Side-chain substitutions in a nanobody designed against PurS

The target was the phosphoribosylformylglycinamidine synthase subunit PurS from an unclassified Synechococcus.

Target sequence: MPRYQARVLVNLRSSVLDPAGEATRSAAFRLGVDGVSKLRIGKAVELELEAPDEDEARRRLELLSDRLLANPVIENWTLELQQA

Starting nanobody, numbered sequentially along the chain: QVQLQESGGGLVQAGGSLRLSCAAAGRISSISRIGWFRQAPGKEREFVGTMLWRIGRTYYADSVKGRFIISRDNAKNTVYLQMNSLKPEDTAVYYCAAGSNGNWDPESFDYWGQGTQVTVSS

Predicted complex (target, then binder):
């Protein structure tokens, strides 16, 4: 059965306040890194799965992203997929 | 390249129903979601609802929740927007859009239809 490598990038929607991002932006300024106008923090979830084809791999990963990896009310996700 | 075509718009009385269609053609395997947006004259484009194409999961704007239902016809690569209990404030040009991610922002949708007019009379 084909194997796939996947990365799901999860970020807060642009309209949602990101306190960790703002705290990190403040810390960057104190470190002497000027000019950061926006800083937002998300997560990358890396996984491998076996599926009969790419369409089924995408279906499973979209289900996982929507129902487990992201909160669809406040977060966006992007899926990167490659066959191993 | 994905092409989207809306149809089914028209004039309807308040309290009535209308069903819009969004036919998709081209490289649809790359699409993760179909979204519905609307734009009334002089207003910005507004999110109505969206469907994750493969799994059928749907999400709606609060203003239409419980009244509008998104569904899909697998055999025809077509997504429908069933609009029930229509109000005059639902009057707008309705657009379908397609994107390759789980993002609802209009800027995240890569492909757009030309729009179909819905007019709800009081």
């Amino acid at each position: 059965m084909p194997r796939y490598q996947a990365r799901v990038l999860v970020n807060l929607r642009s309209s949602v306040l990101d306190p960790a991002g703002e705290a990190t932006r403040s810390a960057a300024f104190r470190l002497g890194v000027d000019g950061v106008s926006k800083l937002r923090i998300g997560k990358a979830v890396e996984l491998e799965l076996e599926a009969p084809d790419e369409d089924e791999a995408r279906r499973r990963l979209e289900l996982l992203s929507d129902r487990l990896l992201a909160n669809p009310v406040i977060e966006n996700w992007t899926l990167e997929l490659q066959q191993a | 390249q994905v092409q989207l075509q809306e149809s089914g718009g028209g004039l309807v009385q308040a309290g009535g129903s209308l069903r819009l269609s969004c036919a998709a053609a081209g490289r649809i395997s790359s699409i993760s979601r179909i979204g519905w947006f609307r734009q009334a004259p002089g207003k910005e484009r507004e999110f109505v609802g969206t469907m994750l194409w493969r799994i059928g999961r749907t999400y709606y704007a609060d203003s239409v929740k419980g009244r509008f239902i998104i569904s899909r016809d697998n055999a025809k690569n077509t997504v429908y927007l069933q609009m029930n209990s229509l109000k005059p404030e639902d009057t707008a040009v309705y657009y379908c859009a397609a994107g390759s991610n789980g993002n609802w922002d209009p800027e995240s949708f890569d492909y757009w239809g030309q729009g179909t007019q819905v007019t709800v009379s009081s």

All structures and binding outcomes described here were computed predictions rather than measurements.

The first design introduced Y59I/W104E into the nanobody. Tyr59 in CDR2 had hydrogen-bonded to target Asp66 and lain against target Pro72, while Trp104 in CDR3 had rested on target Arg13. The pair was predicted to weaken binding, and the starting nanobody remained the parent sequence. Glu104 formed a salt bridge with Arg13, but Ile59 made no lasting contact. The new charge pair apparently could not make up for the missing aromatic rings and tyrosine hydroxyl.

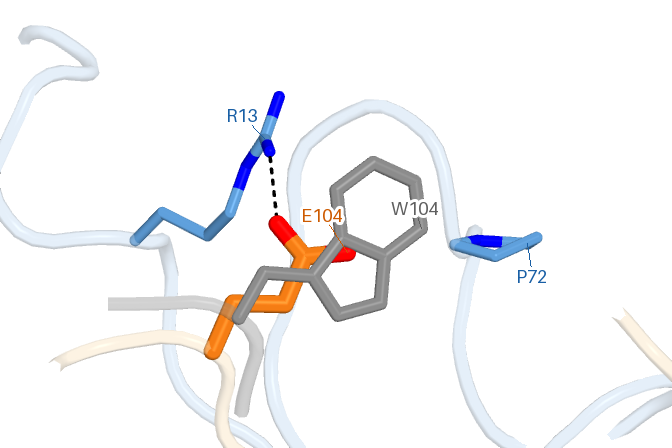
W104E near target Arg13 and Pro72, with the old side chain in gray, the new one in orange and target residues in blue. In every panel, a dashed line is a polar contact in that particular model; the text follows the consensus of the predictions, so the two can differ.

S32I/R33Q altered CDR1, where Ser32 had hydrogen-bonded to target Glu62 and Arg33 had only grazed target Trp77. These substitutions enhanced predicted affinity, and the design became the parent sequence. Ile32 packed against target Glu62, Trp77 and Leu79, whereas Gln33 had no persistent partner. Added hydrophobic burial was a plausible cause, although the substitutions were not tested separately.

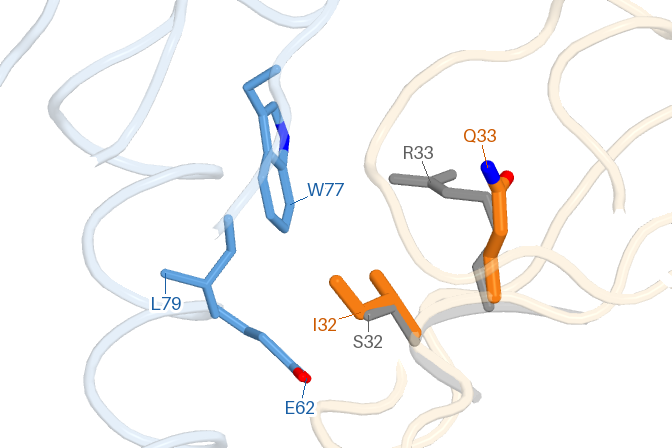
S32I/R33Q with target Glu62, Trp77 and Leu79.

In I55V/N103T, the replaced Ile55 of CDR2 had lain across target Glu62, Leu63 and Asp66, and Asn103 of CDR3 had hydrogen-bonded to target Asn76. The modelled result was a setback. Val55 no longer reached Asp66, and Thr103 directed its hydrogen bond to target Arg13 instead. The shorter valine may have covered the helical surface less completely.

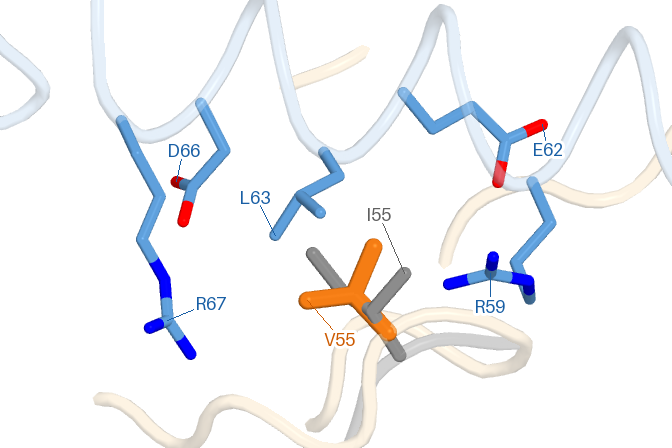
I55V with target Arg59, Glu62, Leu63, Asp66 and Arg67.

S29T/R54K replaced Ser29 of CDR1, which had brushed target Arg58, and Arg54 of CDR2, which had formed salt bridges with target Asp55 and Glu62 while lying along Arg58 and Arg59. The predicted complex seemed far more loosely bound. Thr29 made no stable contact, and Lys54 lost the salt bridges despite retaining the charge. The reach and broad hydrogen-bonding geometry of the guanidinium group therefore appeared to matter.

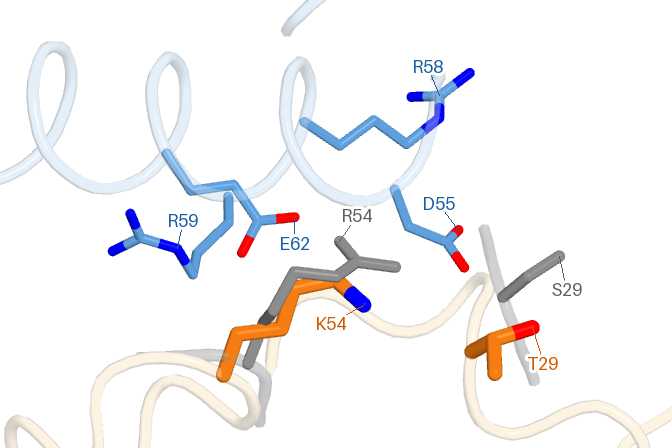
R54K/S29T with target Asp55, Arg58, Arg59 and Glu62.

R54T/N101R exchanged the same salt-bridging arginine together with Asn101 of CDR3, which had rested on target Thr78. The pair was predicted to weaken binding severely. No reliable binding arrangement emerged, so new contacts could not be assigned. Threonine would be too short to span the target's acidic residues, though Arg101 may also have contributed.

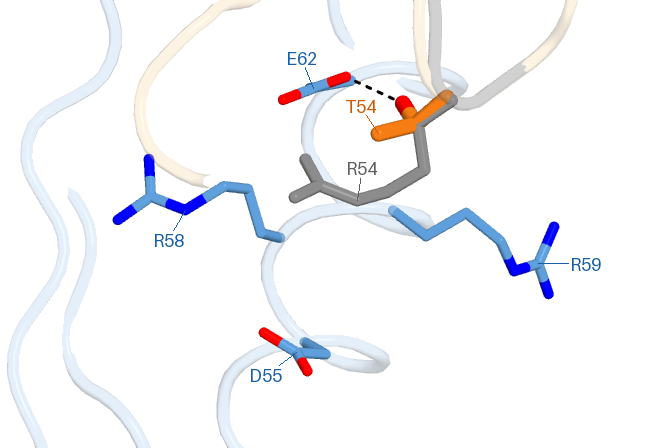
R54T with target Asp55, Arg58, Arg59 and Glu62.

I55E/G102E placed glutamates at Ile55, which had packed on the helical surface around target Leu63, and at Gly102 of CDR3, whose backbone had hydrogen-bonded to that of target Trp77. The substitutions greatly reduced predicted affinity, and the nanobody again could not be placed with confidence. A carboxylate near target Glu62 and Asp66 would probably be repelled, but the effect of Glu102 could not be separated from this.

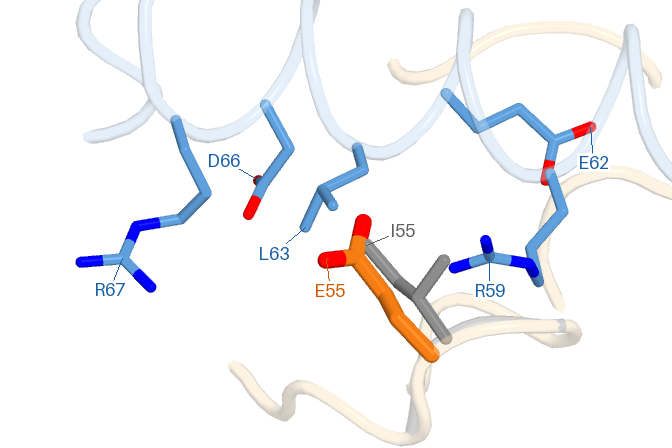
I55E, laid onto the pose of the parent sequence, with target Arg59, Glu62, Leu63, Asp66 and Arg67.

G102S/D105S changed the backbone-bonded Gly102 along with Asp105, which had sat at the fringe of target Ser14 and Asn76. The computed outcome was an improvement, and this design became the parent sequence. Ser102 preserved the backbone pairing, packed against target Trp77 and used its hydroxyl to bond to that residue's backbone, while Ser105 had no regular contact. A small polar side chain plausibly reinforced the attachment of CDR3 to the target strand.

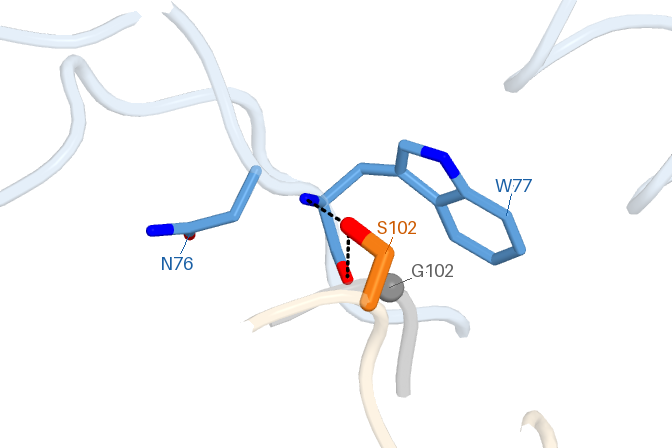
G102S with target Asn76 and Trp77.

I31E/N103D involved Ile31 of CDR1, which had scarcely reached target Glu62, and Asn103, which now simply lay against target Asn76. The predicted complex seemed about as tightly bound, and the parent sequence was retained. Glu31 did not engage the target, and Asp103 hydrogen-bonded to Asn76. Both positions may have been exposed enough to accept a charge with little gain or cost.

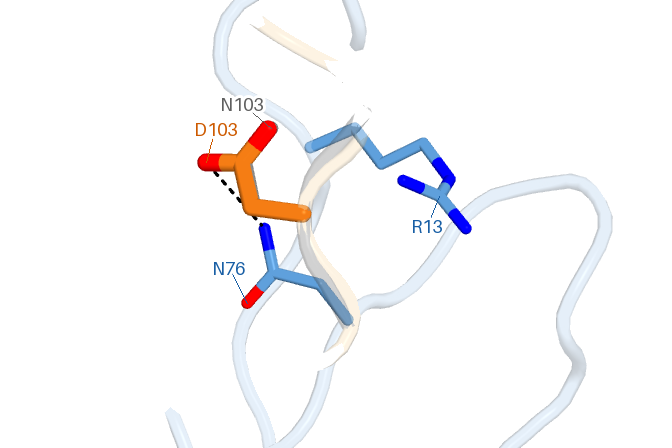
N103D with target Arg13 and Asn76.

R57S/Y59D modified CDR2, where Arg57 had lain against the like-charged target Arg67 and Tyr59 had engaged target Asp66 and Pro72. The pair was predicted to weaken binding greatly. Ser57 hydrogen-bonded to Asp66 and Arg67, but Asp59 had no steady partner. Any relief of repulsion at position 57 was probably outweighed by losing the tyrosine and bringing an acid toward Asp66.

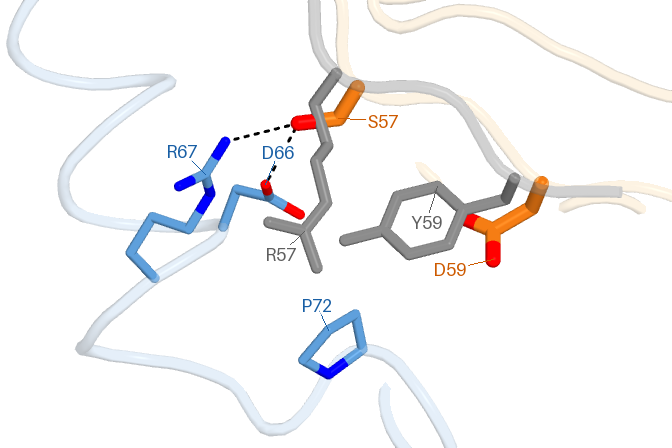
R57S/Y59D with target Asp66, Arg67 and Pro72.

R54L/W104R replaced Arg54, the partner of target Asp55 and Glu62, and Trp104, which had covered target Arg13. The substitutions sharply reduced predicted affinity. Leu54 kept the packing on target Arg58, Arg59 and Glu62 but could form no salt bridge. Arg104 bonded to the backbone of target Pro72 while placing its positive charge beside Arg13. Either electrostatic change could have been costly.

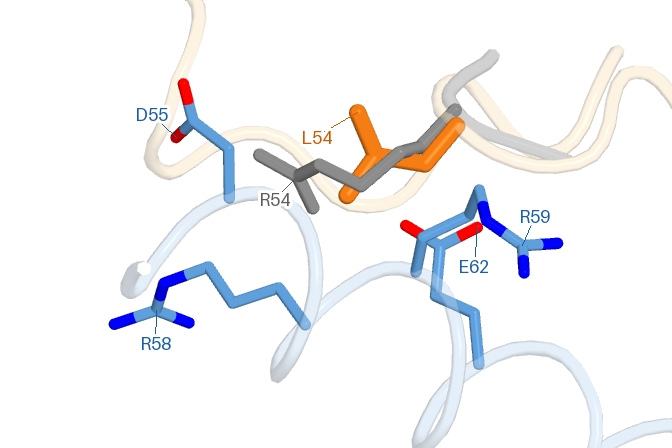
R54L with target Asp55, Arg58, Arg59 and Glu62.

S102G/W104R combined removal of the serine side chain bonded to target Trp77 with replacement of the tryptophan on target Arg13. The prediction was a major setback. Gly102 retained only the backbone pairing, and Arg104 again reached the backbone of target Pro72 close to the like-charged Arg13. Because the nanobody's Arg54 was intact, the result suggested that these CDR3 contacts mattered in their own right.

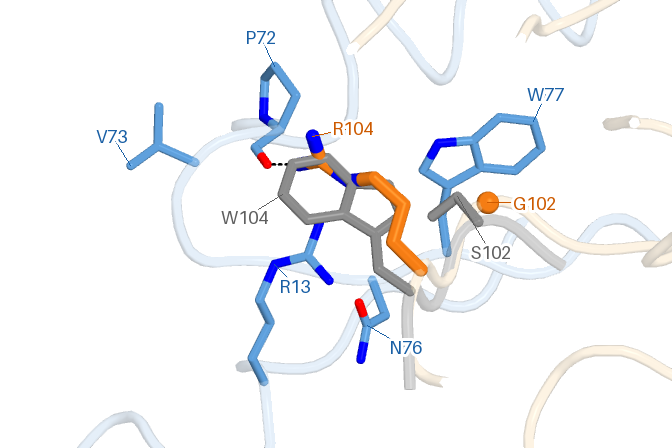
S102G/W104R with target Arg13, Pro72, Val73, Asn76 and Trp77.

R54N/I55M altered the salt-bridging Arg54 and its neighbour Ile55, which by then had packed on target Arg59, Glu62, Leu63 and Asp66. The modelled complex seemed much more loosely bound. Asn54 hydrogen-bonded to Glu62 but did not reach target Asp55, and Met55 touched only Leu63 and Asp66. Both charge pairing and coverage of the helical surface appeared to suffer.

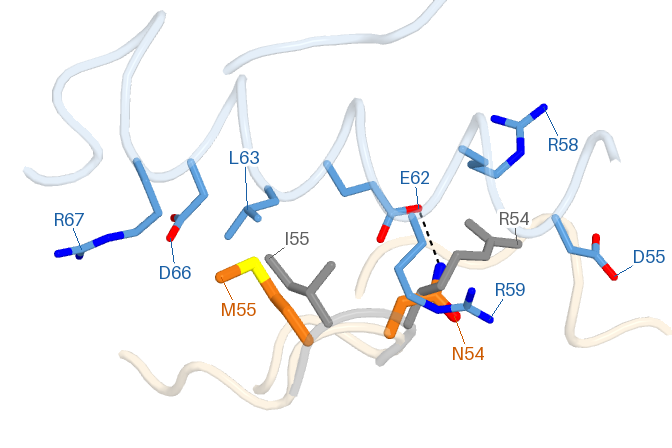
R54N/I55M with target Asp55, Arg58, Arg59, Glu62, Leu63, Asp66 and Arg67.

R54N/N103M paired the same replacement of Arg54 with a change at Asn103, which had rested on target Asn76. It was predicted to weaken binding substantially. Met103 kept that packing, while Asn54 again contacted only target Glu62. With so little altered at position 103, the missing salt bridges were the likelier explanation.

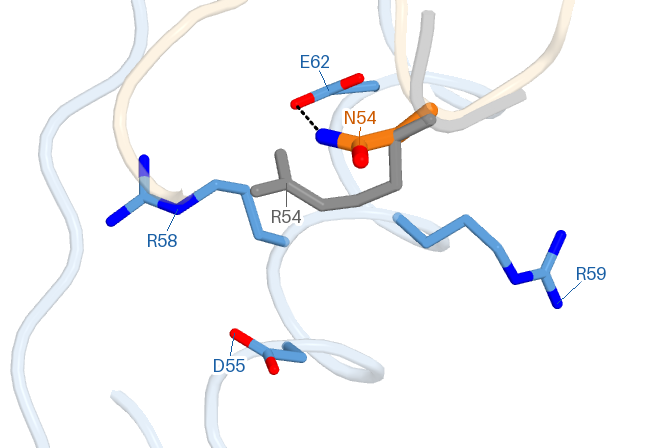
R54N with target Asp55, Arg58, Arg59 and Glu62.

R57H/Y59W replaced Arg57, beside target Arg67, and Tyr59, which had linked target Asp66 and Pro72. The substitutions reduced predicted affinity. Trp59 still packed on Pro72, but the hydrogen bond to Asp66 now came from His57, and the nanobody's Ile32 and Ile55 lost contact with target Glu62. The bulkier ring may have shifted the nanobody on the helical surface.

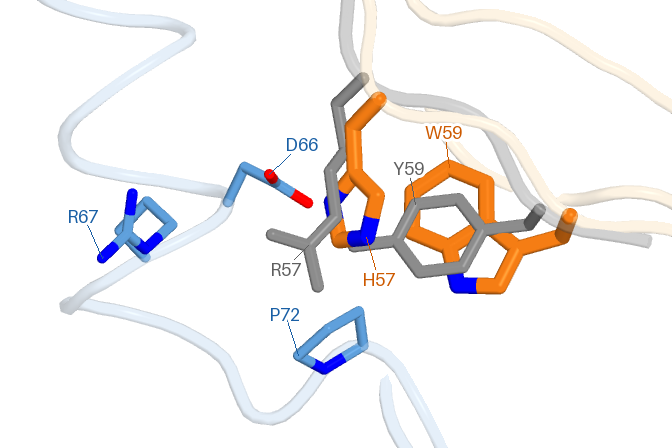
R57H/Y59W with target Asp66, Arg67 and Pro72.

G56D/S105D changed Gly56 in CDR2 and Ser105 in CDR3, neither of which had held a steady target contact. The calculation indicated an improvement, and the design became the parent sequence. The restored Asp105 hydrogen-bonded to target Ser14, and the nanobody's Ser102 gained a further hydrogen bond to target Trp77. CDR3 may thus have been better seated. Asp56 made no lasting contact, so any contribution from it was not explained by the interface.

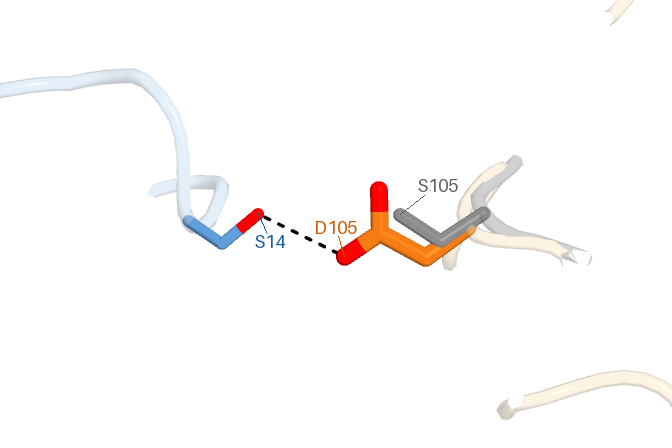
S105D with target Ser14.

S102W/N103S replaced Ser102, then hydrogen-bonded to target Arg13 and Trp77, and Asn103, which had lain on target Asn76. The predicted complex seemed more loosely bound. Trp102 kept the backbone pairing, packed on target Pro72, Asn76 and Trp77, and bonded to the backbones of target Pro72 and Glu75, while Ser103 stayed against Asn76. The broader contact did not account for the outcome, although losing the Ser102 hydroxyl may have played a part.

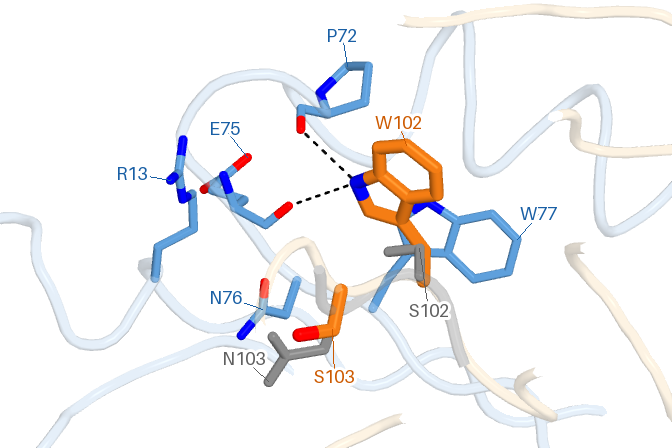
S102W/N103S with target Arg13, Pro72, Glu75, Asn76 and Trp77.

Y59E/N101L exchanged Tyr59, the partner of target Asp66 and Pro72, and Asn101, which had packed on target Thr78. The pair was predicted to weaken binding markedly. Leu101 touched both Thr78 and target Asn76, but Glu59 made no stable contact, and the nanobody's Arg57 moved from target Arg67 toward Asp66 and Pro72. As with Asp59, an acid seemed a poor replacement for the ring in this region.

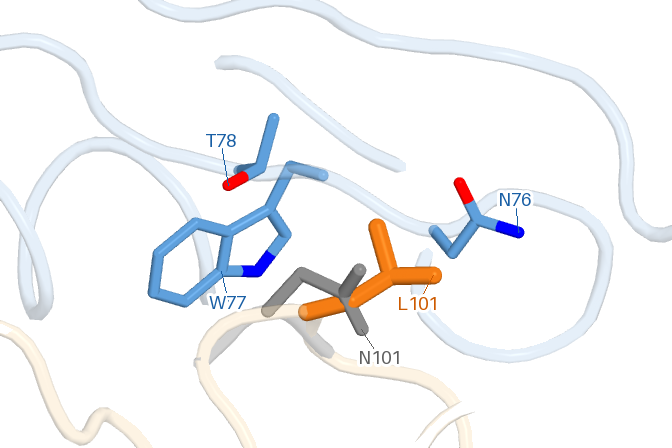
N101L with target Asn76, Trp77 and Thr78.

S30I/I32Y altered CDR1, where Ser30 had skimmed target Arg58 and Ile32 had packed against target Glu62 and Trp77. The substitutions strongly reduced predicted affinity. Ile30 found no regular partner, and Tyr32 touched the same residues as isoleucine had, but the nanobody's Ser102 lost a hydrogen bond to Trp77. The larger ring may have crowded this site, though the contacts changed too little to explain so large a decline.

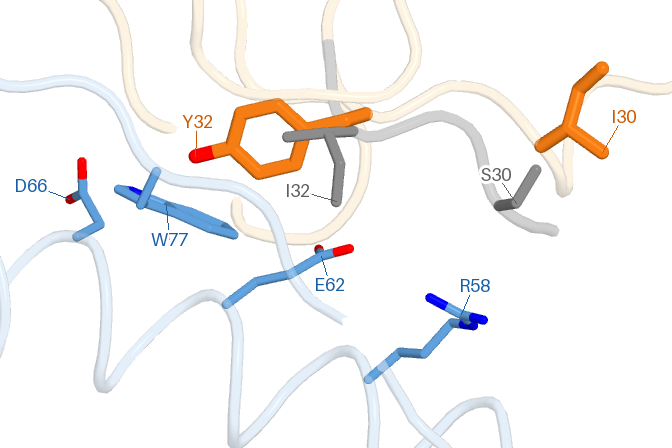
S30I/I32Y with target Arg58, Glu62, Asp66 and Trp77.

The best design overall was the one obtained with G56D/S105D. Since position 105 had returned to aspartate, it differed from the starting nanobody by S32I/R33Q/G56D/G102S. It was predicted to bind far better than the start, with a confidently modelled interface.

Final sequence: QVQLQESGGGLVQAGGSLRLSCAAAGRISSIIQIGWFRQAPGKEREFVGTMLWRIDRTYYADSVKGRFIISRDNAKNTVYLQMNSLKPEDTAVYYCAAGSNSNWDPESFDYWGQGTQVTVSS

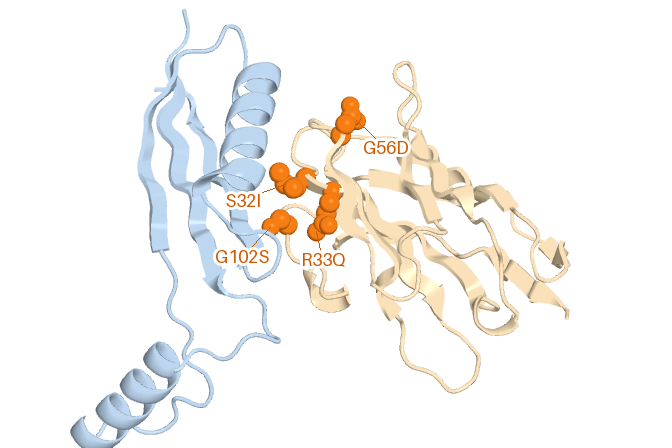
The final complex, with the target in pale blue, the nanobody in pale orange and the side chains that differ from the start as orange spheres.

Because substitutions were made in pairs, preferences at individual positions remained inferences. On the target's helical surface, the predictions most consistently favored a nanobody arginine at position 54 to bridge target Asp55 and Glu62. They also favored isoleucine at 55 over target Leu63, arginine at 57 paired with target Asp66, and tyrosine at 59, whose hydroxyl reached Asp66 while its ring covered target Pro72. At position 32 they favored a medium-sized aliphatic side chain against target Glu62 and Trp77. Along the target strand and loops, they favored a small hydroxyl-bearing residue at 102 with its backbone paired to Trp77, tryptophan at 104 against Arg13, and aspartate at 105 toward Ser14. Nanobody positions 101 and 103 added packing on target Thr78 and Asn76, and 103 accepted either asparagine or aspartate. The predictions argued against replacing the nanobody's Arg54, even with lysine, and against acids at 55 or 59, a positive charge at 104, and large aromatic side chains at 32 or 102.